The target is a chemotaxis protein from Brevibacillus, or possibly one domain of it.

Target sequence: MNPIYFAYAQAVAKIGGAIRETANKYGEISSCKPETIDDIRAMKEGYQQLLKEFKSQKAELNSITAPGIVENEHAQLVNIFSEYIQATQSLINSLDIDNLKADTTMFEGGLEKQRLASAKIVAITKVMAEKLSK

Starting nanobody, numbered sequentially along the chain: QVQLVESGGGLVQAGGTLKLSCAASGSISSLNVMAWYRQAPGKQRELVASIDSGGDTNYADSVKGRFTISKDNAENTLYLRMNSLKPEDTAVYYCKALEYRRGVFYDYWGQGTQVTVSS

Modelled complex:
Amino acid sequence: MNPIYFAYAQAVAKIGGAIRETANKYGEISSCKPETIDDIRAMKEGYQQLLKEFKSQKAELNSITAPGIVENEHAQLVNIFSEYIQATQSLINSLDIDNLKADTTMFEGGLEKQRLASAKIVAITKVMAEKLSK
Amino acid sequence: QVQLVESGGGLVQAGGTLKLSCAASGSISSLNVMAWYRQAPGKQRELVASIDSGGDTNYADSVKGRFTISKDNAENTLYLRMNSLKPEDTAVYYCKALEYRRGVFYDYWGQGTQVTVSS
């Protein structure tokens, strides 16, 4: 593999690993069975912290200069990850714990958009990997 | 999906007592929070009392010491016992539940029951 392509692939993979770790923490929060209002509040605060991590990872990803062969795909990856972040924000905004309210439609919409964005990330990173291996 | 139906509203004299019930179409033991809200004419809906699955209760300052929230898991019913009623308590009272199930928060509301407190 071209050394420039290899260095780029390593940089993206490192950020991808950090994103996966943050997503695992998201899954851990979602798997909890809250009993008290304080438990539910802690879940929302946890999601808010993970959103900050995702935003930092997007900024890091966007700072990478992509080789010309994958320049368009890198831009698409950043945009798709932005969709994931927006879906996460929408899910958080659906919860008004102080008023004991949840917008179920907005919450479910956020989850579906996260799922769709995740599938697009897998698809675009596969195309990038194929192009870089040439 | 849980349906909530309130009953027990009506007309009562100031200083009187009333007990509201909220029957759920399913088990309430899985509901993370249940609550009573009320809405007086021309006013915003406000939280009156809440009870979570851990048994912790919370009350609006305006009803503290006069109202008691409770639930009966065996009967799948939420209650609000209202003592020392005042004309200011006149409102439509709504039953509400919040459920976290399979990674999703669900919000359930009843249709409301009218409480009128006369002087």

All structures and binding outcomes here are computed predictions, and none has been measured in an experiment.

## Round 1: G54K

G54K, in the binder's CDR2, leaves predicted binding about the same, so the starting design remains the incumbent. Lysine trades glycine's backbone hydrogen bond with target E35 for a salt bridge to it, and rests against target E35 and T36. Binder D52 loses its hydrogen bond to the target I37 backbone, so gains and losses may cancel.

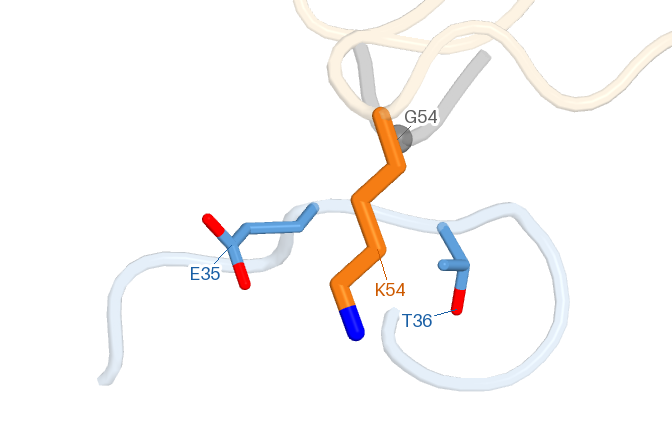
G54K beside target E35 and T36, with the old residue gray, the new one orange and target residues blue. The close-ups each come from a single predicted structure, whose polar contacts are dashed; the text counts only contacts that most of the models share.

## Round 2: G54R/K96L

With G54R/K96L, predicted binding is stronger, and the pair is carried forward. Binder R54 forms a salt bridge with target E35. In CDR3, L96 still touches target L100 but gives up lysine's hydrogen bond to that backbone and its contact with target K101. Binder L98 now meets target I40 and L100. Removing a positive charge beside target K101 may help, though neither substitution is tested alone.

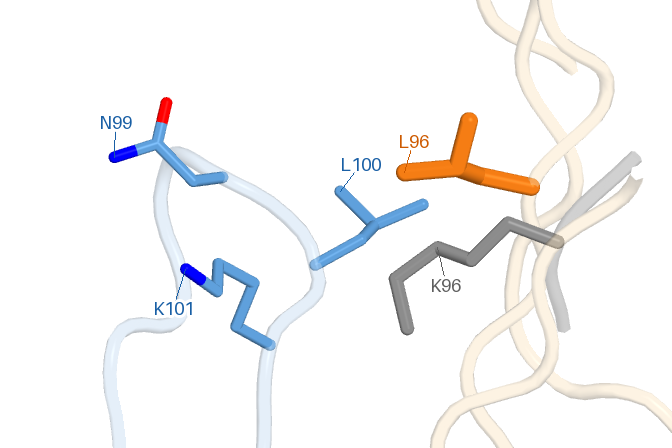
K96L beside target N99, L100 and K101.

## Round 3: V33A/Y106F

V33A/Y106F is predicted to destabilize the complex greatly, and the incumbent stays. In the incumbent, V33 of CDR1 touches target I37 and L100, while Y106 of CDR3 lies against target T104. The variant cannot be placed reliably, and this round does not separate the two substitutions.

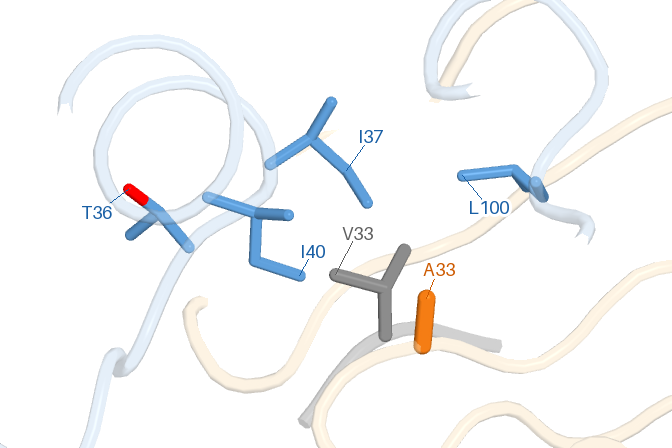
V33A with target T36, I37, I40 and L100.

## Round 4: R54I/L98I/E99K

Predicted affinity is far lower for R54I/L98I/E99K, which is dropped. It removes the charge that pairs with target E35, reshapes the side chain against target I40 and L100, and reverses a binder charge that has no steady target partner. Without a dependable model of the complex, the cause stays open.

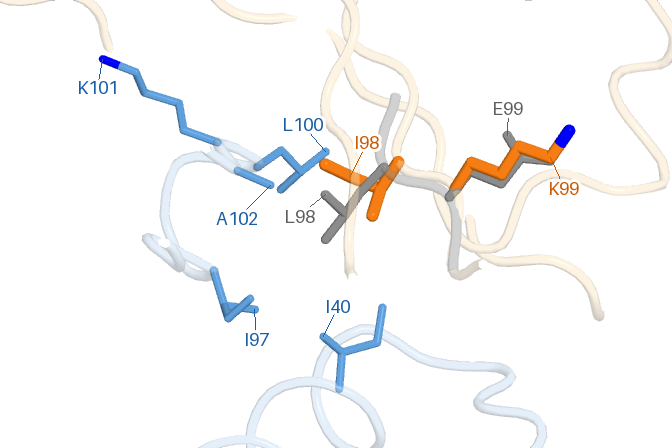
L98I/E99K laid onto the incumbent's pose, near target I40, L100 and K101.

## Round 5: A35Y/L98Y/F105P

A35Y/L98Y/F105P makes predicted binding much weaker and is not kept. The incumbent's F105 nestles among target I40, M43, L95 and F107, with a backbone hydrogen bond to target T104. Proline lacks both the aromatic ring and a backbone NH, and the two tyrosines may crowd target L100. These are inferences, since the variant's placement is uncertain.

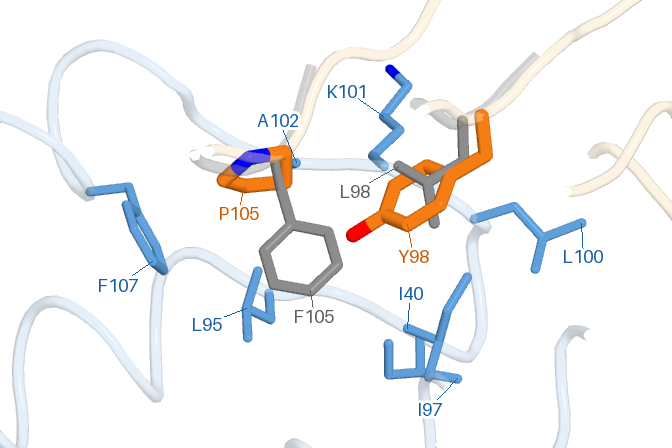
F105P and L98Y with target I40, L95, L100 and F107.

## Round 6: Y106F

Y106F alone gives far lower predicted affinity, leaving the incumbent in place. Only a hydroxyl is removed, yet no reliable binding mode emerges. The tyrosine's contact with target T104 does not explain such sensitivity. This substitution could by itself account for round 3.

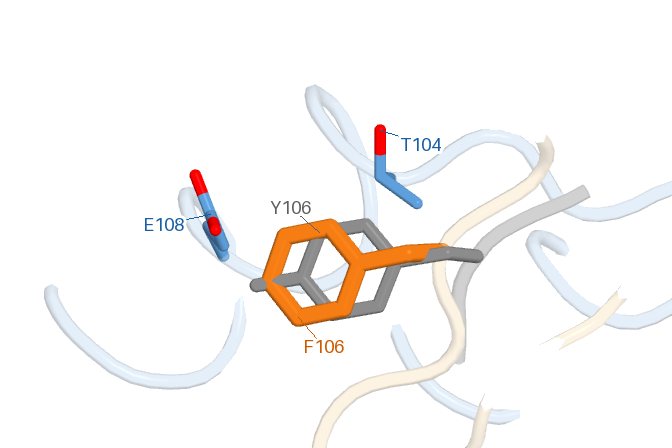
Y106F near target T104 and E108.

## Round 7: V33A/R54I/L98I

For V33A/R54I/L98I, predicted binding is much weaker, and the incumbent holds. The substitutions alter two side chains touching target L100 and remove the salt-bridge partner of target E35, but the new contacts cannot be read with confidence. R54I/L98I also appears in round 4, which casts suspicion on that pair without singling out either member.

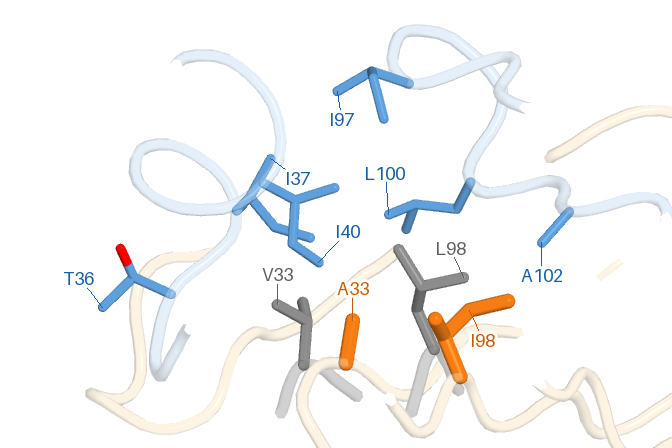
V33A and L98I with target I37, I40 and L100.

## Round 8: V33A/S53K/G103S

V33A/S53K/G103S is predicted to stabilize the complex and becomes the incumbent. Binder K53 keeps the backbone-to-backbone hydrogen bond with target E35 and now lies against that acidic residue, a plausible setting for lysine. Binder A33 retains target L100 but loses I37, while binder S103 only grazes the target.

Binder Y37 and D52 regain hydrogen bonds, lost in round 2, to the backbones of target N99 and I37 respectively. No single substitution can be credited, but V33A is evidently tolerated here.

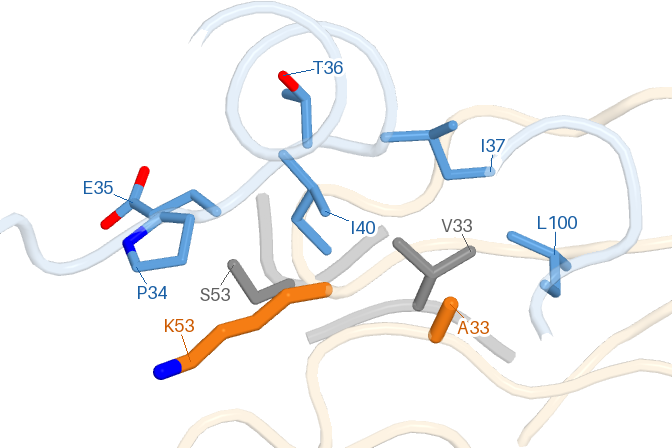
V33A and S53K with target E35, I37 and L100.

## Round 9: D52L

Predicted affinity falls sharply with D52L, which is discarded. Binder D52 touches target T36 and I37 and hydrogen-bonds to the I37 backbone at the start of a helix. Leucine's side chain cannot make that bond, which may be why the variant finds no well-defined position.

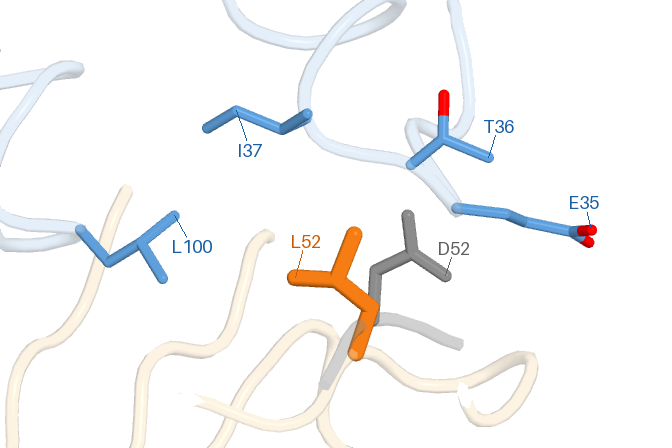
D52L beside target E35, T36 and I37.

## Round 10: A33V

The reversion A33V leaves predicted affinity essentially unchanged, so the incumbent keeps alanine. Valine recovers contact with target I37, while binder D52 loses both its contact and its hydrogen bond there. Either small side chain seems to serve, suggesting that the gain in round 8 owes more to S53K, G103S or both.

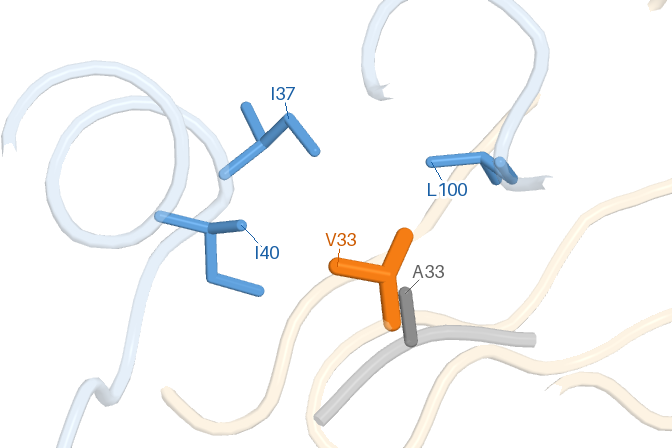
A33V with target I37, I40 and L100.

## Round 11: D52N/L98T/Y106L

D52N/L98T/Y106L is predicted to destabilize the complex severely and is set aside. It neutralizes the aspartate by target I37, puts a polar group by target L100, and removes the ring against target T104. No trustworthy arrangement results. Single substitutions have already shown binder positions 52 and 106 to be sensitive, so either could contribute.

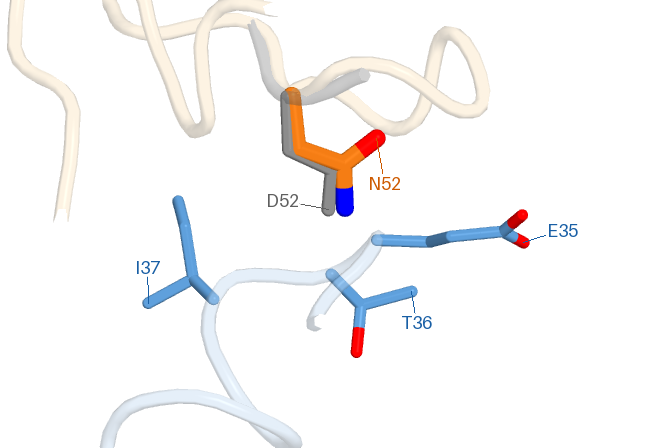
D52N laid onto the incumbent's pose, beside target E35, T36 and I37.

## Round 12: R54N/L98R/D107E

R54N/L98R/D107E yields far weaker predicted binding, and the incumbent is unchanged. Binder N54 cannot form a salt bridge with target E35, and E107 lengthens a side chain that only skims the target. Binder R98 would bring a positive charge toward target L100 and K101, probably a poor match, although the modelled complex is too uncertain to confirm this.

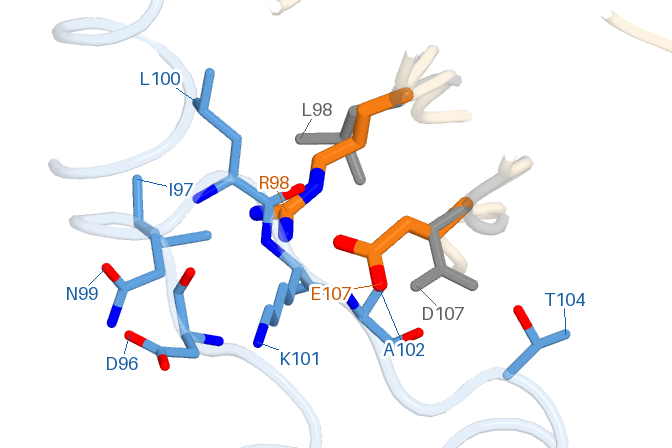
L98R and D107E laid onto the incumbent's pose, near target L100, K101 and T104.

## Round 13: L98F

Predicted affinity is higher with L98F, which joins the incumbent. Where leucine touches only target L100, phenylalanine reaches target I40, L100 and K101, apparently filling this largely nonpolar patch better. Binder A33 gains contact with target I37, and binder D107 hydrogen-bonds to the target A102 backbone. The improvement comes even though binder R54 loses its salt bridge with target E35.

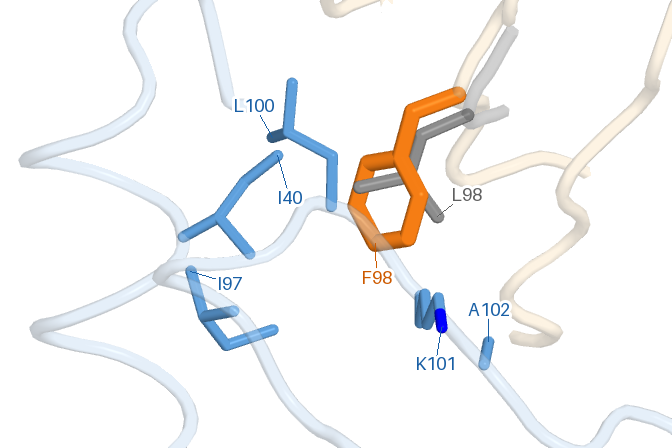
L98F among target I40, L100, K101 and A102.

## Round 14: Y100Q/V104T/D107S

Y100Q/V104T/D107S weakens predicted binding greatly and is not carried forward. Binder Y100 spans target S30, P34 and M43 and hydrogen-bonds to the S30 backbone. Glutamine keeps only P34 of these and bonds to the target C32 backbone instead. Binder T104 shifts from target E108 to F107, and binder S107 bonds to the backbone of target L100 rather than A102. Losing the aromatic ring is a plausible cause, but it is not isolated.

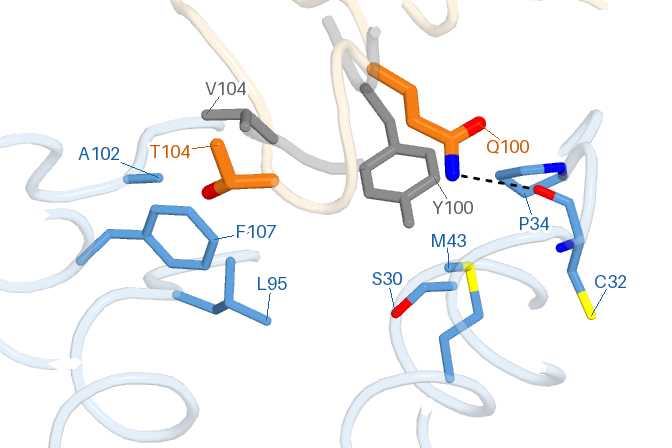
Y100Q and V104T with target S30, C32, P34, M43 and F107.

## Round 15: S103Q/V104R/F105W

With S103Q/V104R/F105W, predicted binding is weaker, so the incumbent stands. Binder Q103 meets target S30, and binder R104 contacts target F107 and L111 while forming a salt bridge with E108. Binder W105 keeps phenylalanine's hydrophobic neighbors but loses the backbone hydrogen bond to target T104. Binder N32 and A33 also lose contact with target I40 and I37 respectively, so the added bulk may shift the binder enough to outweigh the new contacts.

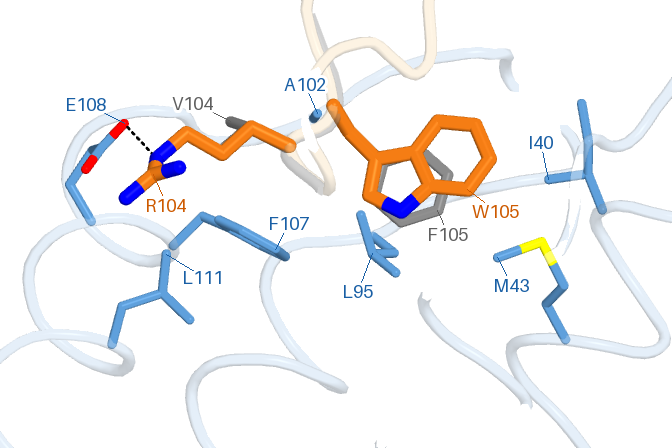
F105W and V104R with target I40, M43, L95, F107 and E108.

## The resulting design

The best design overall comes from round 13 and carries V33A/S53K/G54R/K96L/L98F/G103S. Its predicted binding is far stronger than that of the starting nanobody.

Final sequence: QVQLVESGGGLVQAGGTLKLSCAASGSISSLNAMAWYRQAPGKQRELVASIDKRGDTNYADSVKGRFTISKDNAENTLYLRMNSLKPEDTAVYYCLAFEYRRSVFYDYWGQGTQVTVSS

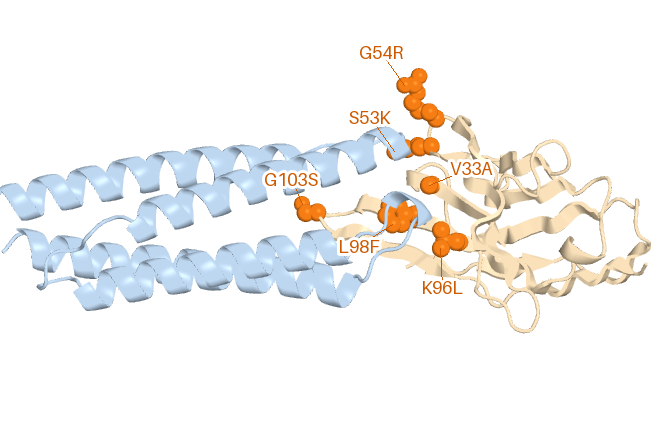
The whole final complex, with the target pale blue, the binder pale orange and side chains that differ from the start as orange spheres.

## What this target wants

The predictions favor a CDR3 that covers the target's nonpolar surface: L96 and F98 against target L100, F105 among target I40, M43, L95 and F107, and Y100 over target P34. Of these, only F98 is supported by a single substitution. Binder position 33 accepts alanine or valine.

They also favor hydrogen bonds to the target backbone, notably from binder D52 to target I37, and tyrosine at binder position 106. Long basic side chains at binder positions 53 and 54 appear to suit target E35, though a salt bridge there is no guarantee of improvement.

The clearest substitutions to avoid are D52L and Y106F. Combinations that put a polar, charged or beta-branched residue at binder position 98, strip the ring from Y100 or F105, or enlarge positions 103 to 105 together also lower predicted affinity.